The target is a transposase IS200-like domain-containing protein from Spirochaetota.

Target sequence: MRKPRFTLPGARYHIIARANRGEFIFQRREIKDLFLALIRKAKKRYKFAIETFCIMDSHIHLIIRPLEGESISRIMQWLLSVFALRFNRRFGLIGHVWMDRFKSFILFTDAQRMKAHAYIANNPVSAGLVHSPYHYSHSAAKFILAGDFSIIEKPPLNLLEFYCNLEMTYHS

Starting minibinder: MLKTYTEEEAEQKIQEAIERGAKGKTLVVAVPIEEQPMEDGEKGSSTFESESGKTLDVTFIFVDQ

Co-folded model of the target and the binder:
């Protein structure tokens, strides 16, 4: 298969957004659910695809592809701002929820993209929260296993095969 | 002599090279690793396409800062 072509702008982005002071803003399951619900709302407002995600207790990871000229900055600013308002209102808080601007990294090559997928899926394993990427509920790996594409874009076959191999079954 | 480009500089450099029709040259761009799961000195390549259908092959070198 030929290597995928990229058009600039419109690249794939690895997004990292961290809670202020490393706080565990997502420790409660319902707050992780709130973030996913806001992603679903964002999909009604902006044109974009999510390839993968993971919602950790103090930070999030996304691989996101803006479509039809949409701005990654506009999408992320809306999502993070609305979340912060909802979080603060729910807990009677004021002030900054997020540490600073989100970090955004262009995935320039397919190899970089696939390594980012692996890194994001394994984050809960590396943090000692689960023994397999498929055991962490608020992640793309779990959504793929469940056949739930309300957040992520349905992966093409080669990406699906990648996730099958990620499970640490014997693979050569 | 590896000048490390920011992502924005790399994007601009690639776009300028496509517009000039940099045929017969392999464009090599060094970019920082930062929080990406790449190793220092790791290489990768991609084909970029302009709106007019022109293409350019680019080799990226990921560098630790």
């Amino acid at each position: 298969m030929r290597k995928p072509r990229f058009t600039l702008p419109g690249a794939r982005y690895h997004i990292i957004a961290r809670a202020n002071r490393g706080e565990f803003i997502f420790q409660r399951r319902e707050i992780k659910d709130l973030f996913l619900a806001l992603i679903r709302k964002a999909k009604k407002r902006y044109k974009f695809a999510i390839e993968t995600f993971c919602i950790m207790d103090s930070h999030i990871h996304l691989i996101i592809r803006p479509l039809e000229g949409e701005s990654i900055s506009r999408i992320m600013q809306w999502l993070l701002s609305v979340f912060a308002l909802r979080f603060n209102r729910r807990f009677g808080l004021i002030g900054h929820v997020w540490m600073d601007r989100f970090k955004s990294f262009i995935l320039f090559t397919d190899a970089q993209r696939m390594k980012a997928h692996a890194y994001i899926a394994n984050n809960p394993v590396s943090a000692g929260l689960v023994h397999s990427p498929y055991h962490y509920s608020h992640s793309a790996a779990k959504f793929i296993l469940a056949g739930d594409f309300s957040i992520i874009e349905k992966p093409p076959l080669n990406l699906l095969e990648f996730y099958c191999n990620l499970e640490m079954t014997y693979h050569s | 002599m590896l000048k490390t480009y920011t992502e924005e500089e790399a994007e601009q450099k690639i776009q300028e090279a496509i517009e000039r029709g940099a045929k017969g040259k392999t464009l090599v761009v060094a970019v920082p690793i930062e929080e990406q799961p790449m190793e220092d000195g790791e290489k990768g390549s991609s084909t970029f396409e302009s709106e007019s259908g022109k293409t350019l092959d680019v080799t990226f070198i990921f560098v630790d800062q």

All structures and binding outcomes here were computed, and none has been measured experimentally.

## Design 1: G44S

Gly44, on the binder's second strand, only grazed target Thr109. Serine gave a predicted gain in affinity. It packed against Thr109 and hydrogen-bonded to it, which probably explains the gain, since glycine had no side chain to offer. Binder Ser46 also reached Thr109, while Phe62 lost touch with it. This design became the parent.

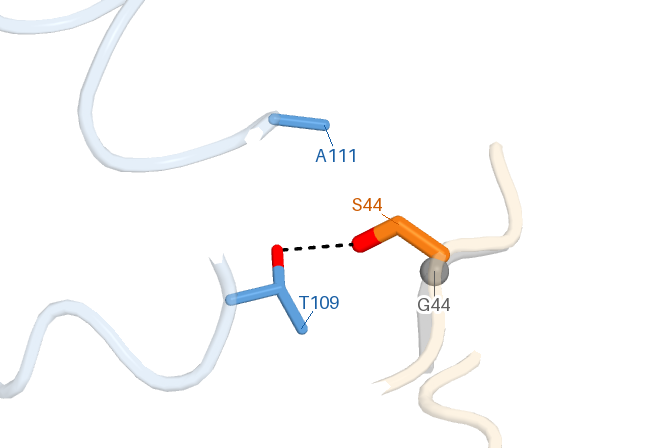
G44S near target Thr109 and Ala111, with the old side chain gray, the new one orange and target residues blue. These views use one predicted model apiece and draw its polar contacts as dashes; the text counts only contacts that most of the models share.

## Design 2: E11Y/E42I/S46E

Glu11, in the binder's first helix, lay against target Leu8 and Ile106. On the second strand, Glu42 formed a salt bridge with target Lys115, and Ser46 touched Thr109. The variant was predicted to bind far worse, and no reliable pose emerged. Losing the salt bridge may have contributed, but the three substitutions could not be separated.

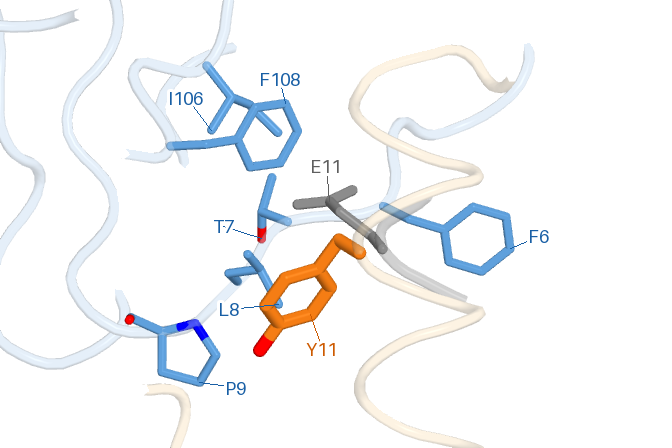
E11Y laid onto the parent's pose, near target Leu8, Ile106 and Phe108.

## Design 3: Q36R

Binder loop residue Gln36 hydrogen-bonded to target His14 and packed against both it and Phe105. Predicted affinity sank far below the parent's, leaving no trustworthy pose. Arginine is longer and positively charged, and its side chain cannot accept hydrogen bonds, so it probably could not stand in for the neutral amide.

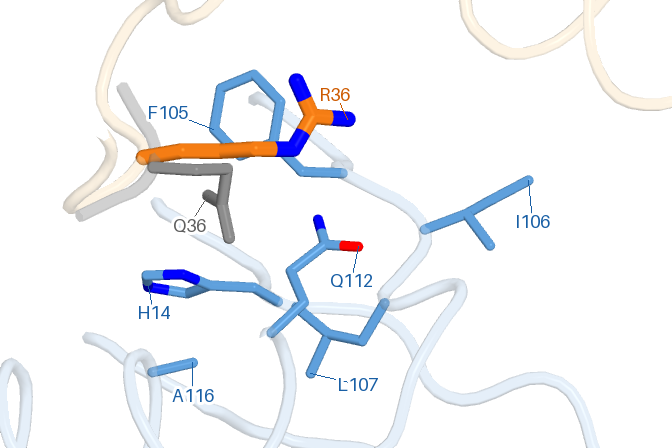
Q36R among target His14, Phe105 and Gln112.

## Design 4: E7N/V28T/S44D

Glu7, in the first helix, packed against target Phe105, Ile106 and Phe108 and hydrogen-bonded to the Ile106 backbone. Val28, on the first strand, had no steady target contact, and Ser44 bonded to Thr109. The computed outcome was a gain over the parent.

Asn7 kept the backbone bond and the packing on Ile106 and Phe108, Asp44 kept the Thr109 bond, and Thr28 stayed out of contact. Binder Gln36 gained a hydrogen bond to target Gln112. A neutral amide may suit the hydrophobic surroundings of position 7 better than a carboxylate, though no substitution was isolated. All three were carried forward.

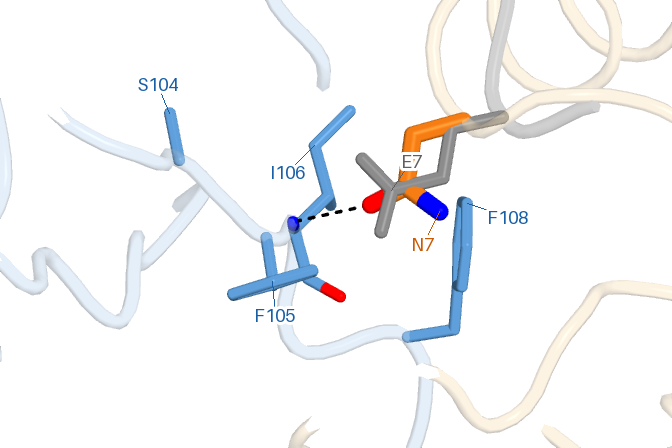
E7N beside target Phe105, Ile106 and Phe108.

## Design 5: E35Q

Glu35, in the binder loop, lay across target Ile16 and Phe105 and formed salt bridges with Arg18 and Lys103. The variant's modeled grip was looser than before. Glutamine preserved the packing and hydrogen-bonded to Arg18, but the salt bridges were gone. With the shape so similar, the missing charge was the likely cause.

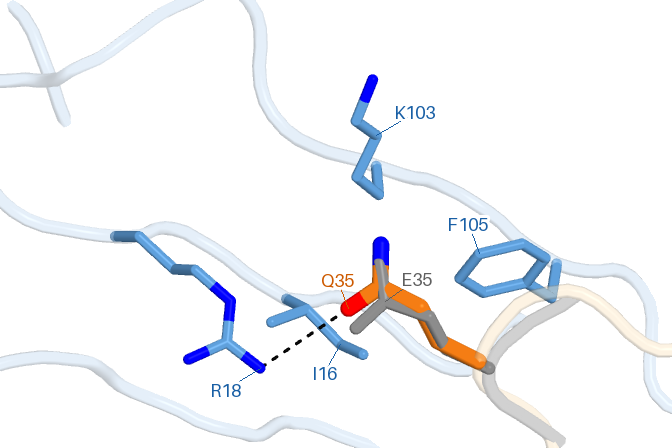
E35Q with target Ile16, Arg18, Lys103 and Phe105.

## Design 6: E35M/E42L/E49A

Binder Glu35 paired with target Arg18 and Lys103, and Glu42 with Lys115, while Glu49 on the second strand only brushed Pro9. Predicted affinity fell steeply, and the binder could not be placed with confidence. Hydrophobic side chains cannot form these ion pairs, a plausible reason, although each substitution's share was unresolved.

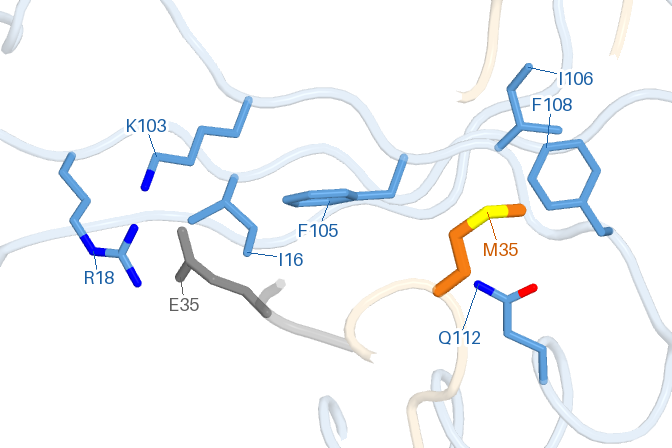
E35M laid onto the parent's pose, near target Ile16, Arg18, Lys103 and Phe105.

## Design 7: T4I/S45T

Thr4, in a loop near the binder's N-terminus, had no steady target contact, and Ser45 on the second strand scarcely reached target Thr109. The pair brought a predicted gain in affinity. Neither new residue touched the target consistently, so the contacts did not explain it, though threonine's preference for strands might have steadied the binder. Both substitutions passed into the new parent, where Glu35 paired with target Arg18 alone.

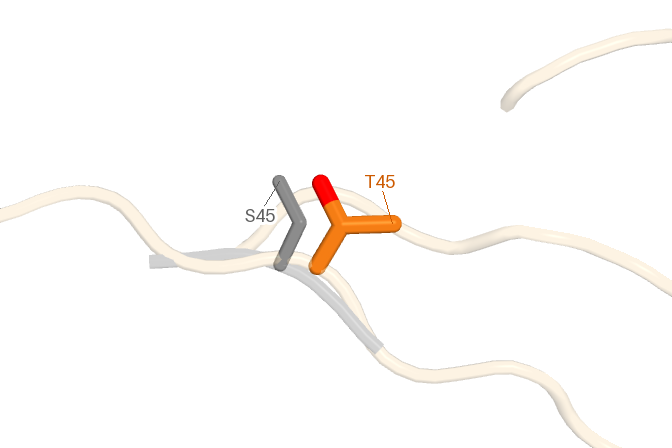
S45T, with no target residue close enough to be drawn.

## Design 8: F60Q

Phe60, on the binder's third strand, packed against target Phe108 and Thr109. This variant was expected to bind far worse and had no well-defined pose. A flexible polar side chain probably could not replace the ring's broad nonpolar surface, whether against the target or within the binder's own fold.

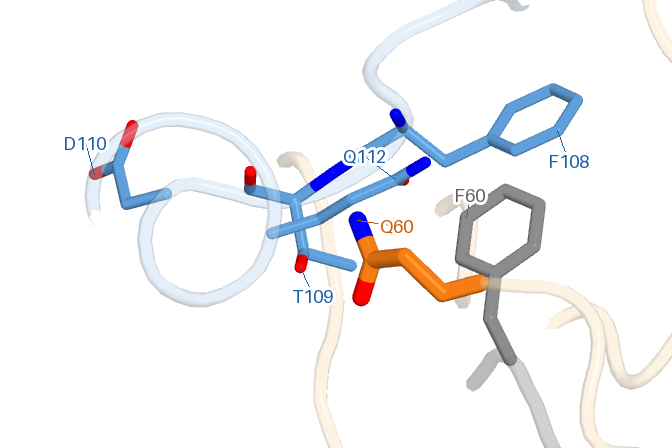
F60Q laid onto the parent's pose, beside target Phe108 and Thr109.

## Design 9: N7V/F62Y

Binder Asn7 hydrogen-bonded to the target's Ile106 backbone, and Phe62 on the third strand rested on Thr109 and Gln112. Computed affinity dropped well below the parent's. Val7 still packed on Ile106 and Phe108 but could not make the backbone bond. Tyr62 hydrogen-bonded to Thr109 and Gln112 while giving up the Thr109 packing. Either loss could have mattered, and the new bonds evidently did not compensate.

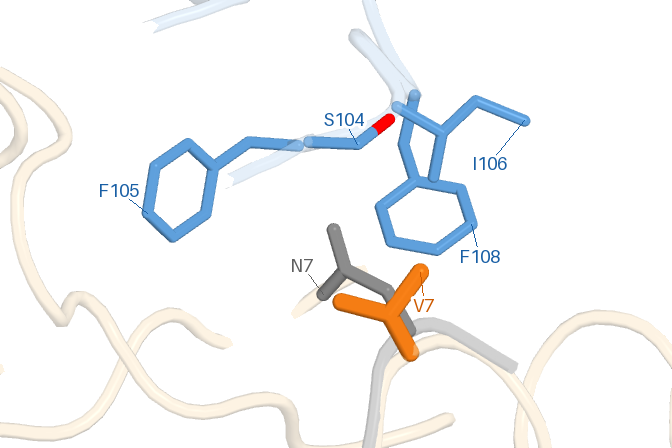
N7V next to target Phe105, Ile106 and Phe108.

## Design 10: E35L/F62Q

Binder Glu35 paired with target Arg18 and packed on Ile16 and Phe105, while Phe62 covered Thr109 and Gln112. Against the parent, the prediction was a large loss, with no dependable pose. The design removed both a charge and an aromatic ring, and either or both could have been responsible.

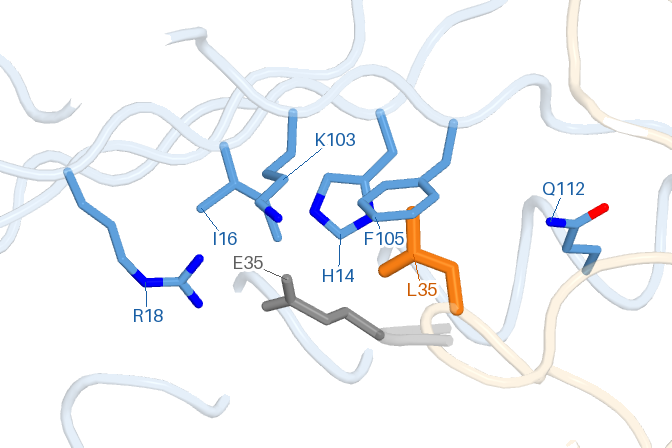
E35L laid onto the parent's pose, near target Ile16, Arg18 and Phe105.

## Design 11: E42Y

Binder Glu42 formed a salt bridge with Lys115 on a target helix. With tyrosine there, the predicted grip loosened. The ring packed against Ala111 and Lys115, while binder Gln36 lost its hydrogen bond to His14. Packing against the lysine was apparently worth less than pairing with its charge.

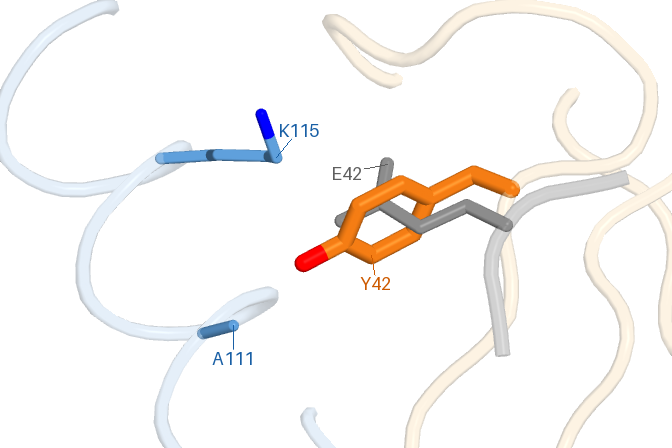
E42Y beside target Ala111 and Lys115.

## Design 12: E11G/Q15H/S46I

In the binder's first helix, Glu11 touched target Leu8 and Ile106, and Gln15 touched Phe6. Ser46 hydrogen-bonded to the target's Phe108 backbone. Modeled affinity fell sharply.

Gly11 only skimmed the target, His15 packed on Phe6 and Pro9, and Ile46 traded the backbone bond for packing on Thr109. Binder Asp44 also lost its bond to Thr109. The missing bonds and glycine's tendency to destabilize helices were all plausible causes.

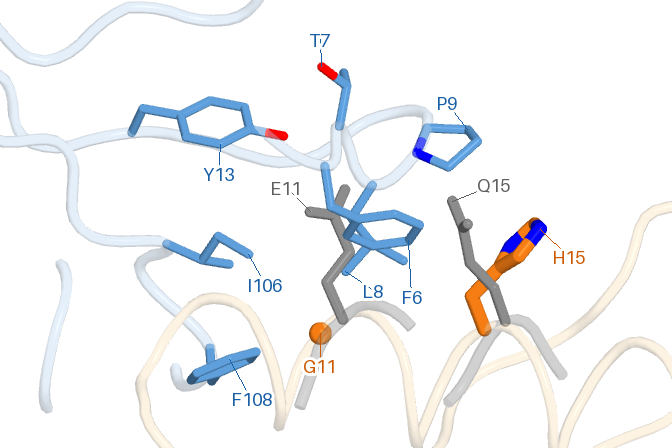
E11G and Q15H near target Phe6, Leu8, Pro9 and Ile106.

## Design 13: E35D/F48V

Binder Glu35 spanned target Ile16 and Phe105 to pair with Arg18, and Phe48 on the second strand packed on Leu8 and Pro9. The result was a large predicted loss. The shorter Asp35 kept Phe105 and paired with Lys103, but lost Arg18 and Ile16. Val48 touched Phe6 and Leu8 but lost Pro9. Reach may matter as well as charge at position 35, though the smaller residue at 48 could equally have been responsible.

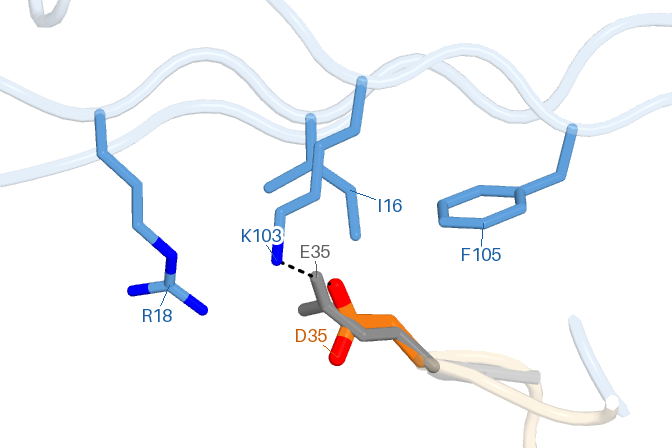
E35D with target Ile16, Arg18, Lys103 and Phe105.

## Design 14: A10L/E42P/F60V

Binder Ala10, in the first helix, and Phe60 both packed on target Phe108, with Phe60 also touching Thr109. Glu42 paired with Lys115. The variant was predicted to bind far worse, and its placement was uncertain. Leucine may have crowded Phe108, valine offered less surface, and proline removed the charge and may have distorted the strand. Their effects could not be told apart.

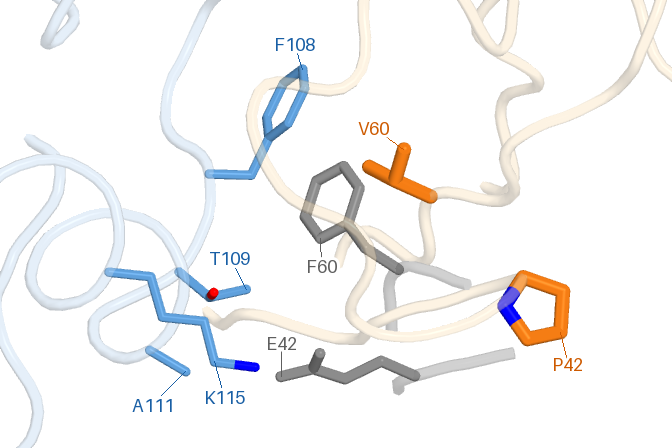
F60V and E42P near target Phe108, Thr109, Ala111 and Lys115.

## Design 15: E42F

The parent's Glu42 was paired with target Lys115. With phenylalanine, expected affinity slipped below the parent's. Like tyrosine, it packed on Ala111 and Lys115. The binder's loop contacts also changed, with Glu34 and Glu35 leaving target Phe105 and Pro37 leaving Lys115. The similar outcomes for both rings pointed to the lost charge as the common cause.

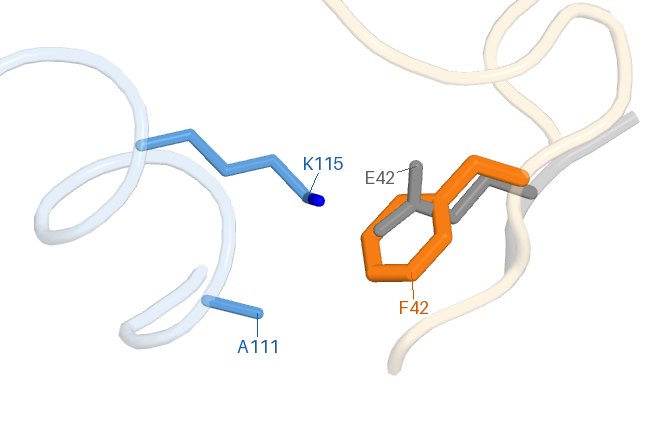
E42F beside target Ala111 and Lys115.

## Design 16: N7M/D44Q

Binder Asn7 hydrogen-bonded to the target's Ile106 backbone, and Asp44 to Thr109. The computed outcome was a large loss. Met7 packed on Phe105, Ile106 and Phe108 without the backbone bond. Gln44 kept the Thr109 bond, touched Ala111 and bonded to the Gln112 backbone, while binder Gln36 lost its bond to Gln112. As with valine, the missing bond at position 7 was a suspect, but neither replacement was tested alone.

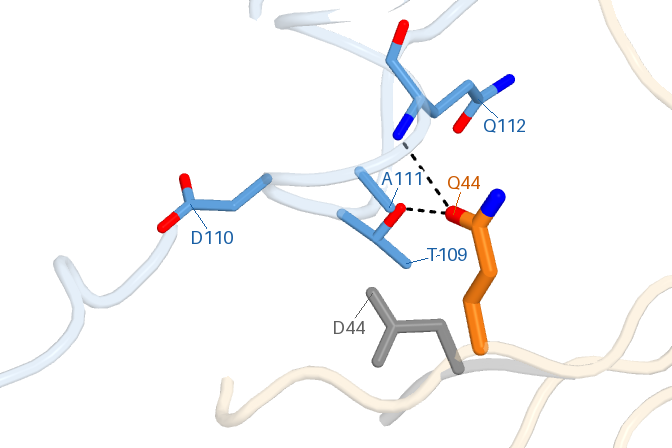
D44Q among target Thr109, Ala111 and Gln112.

## Design 17: E11D

Binder Glu11 lay against target Leu8 and Ile106. The variant's predicted grip was about as tight as before. The shorter aspartate kept Ile106 and lost Leu8, suggesting that this particular contact contributed little. The parent was retained.

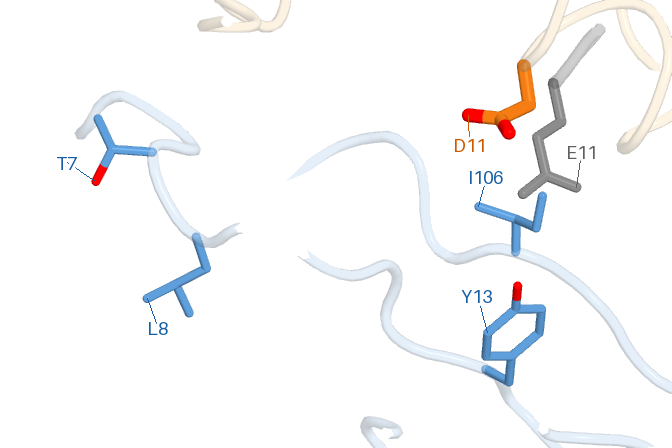
E11D near target Leu8 and Ile106.

## Design 18: E35Q

This substitution recurred in the current parent, where Glu35 packed on target Ile16 and Phe105 and paired only with Arg18. Predicted affinity fell. Gln35 kept the packing but this time made no bond to Arg18, again suggesting that the charge mattered.

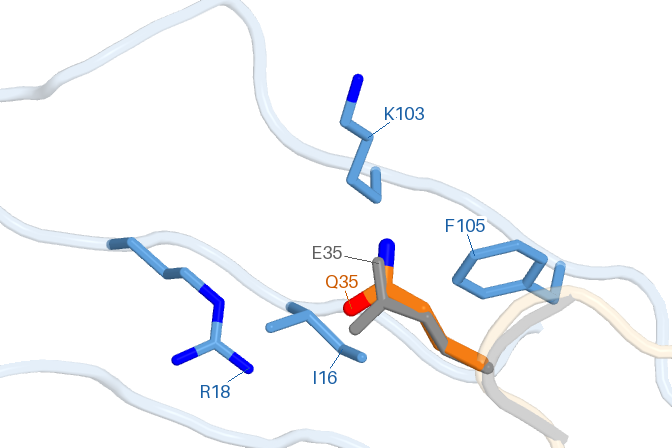
E35Q alongside target Ile16, Arg18, Lys103 and Phe105.

## What the target wants

Design 7 was the best overall, carrying T4I/E7N/V28T/G44D/S45T. Its interface was modeled with confidence, and it was predicted to bind far better than the starting minibinder.

Final sequence: MLKIYTNEEAEQKIQEAIERGAKGKTLTVAVPIEEQPMEDGEKDTSTFESESGKTLDVTFIFVDQ

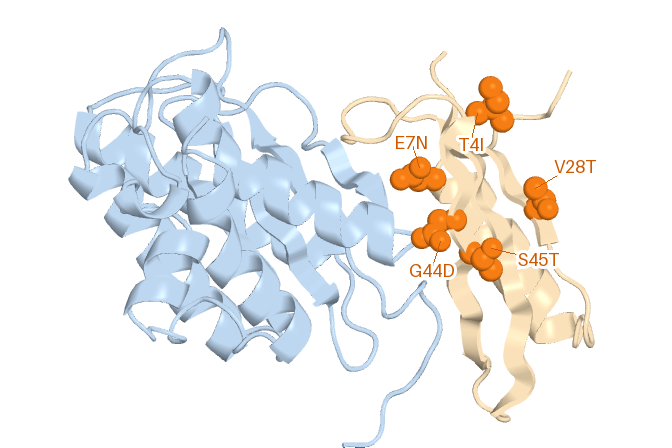
The final complex, with the target pale blue, the binder pale orange and side chains that differ from the start shown as orange spheres.

The predictions favor a binder that covers the target's hydrophobic patch and meets the charges around it. Binder Phe60 and Ala10 packed on target Phe108, Phe48 on Leu8 and Pro9, and Phe62 on Thr109 and Gln112. The evidence for keeping a phenylalanine was clearest at position 60, the only one of these changed alone. Glutamates are favored at binder positions 35 and 42, facing target Arg18 and Lys115.

The predictions also favor well-placed polar groups: glutamine at binder position 36 for target His14 and Gln112, and serine or aspartate at 44 for Thr109. With less certainty, they favor Asn7 and Ser46, which bonded to the target backbone at Ile106 and Phe108. Position 11 tolerated either acidic residue.

The changes to avoid, on these predictions, are neutralizing Glu35 or Glu42, putting arginine at 36 and replacing Phe60 with a polar residue. Hydrophobic residues at position 7 also look risky, since added packing is no sure substitute for a hydrogen bond or salt bridge.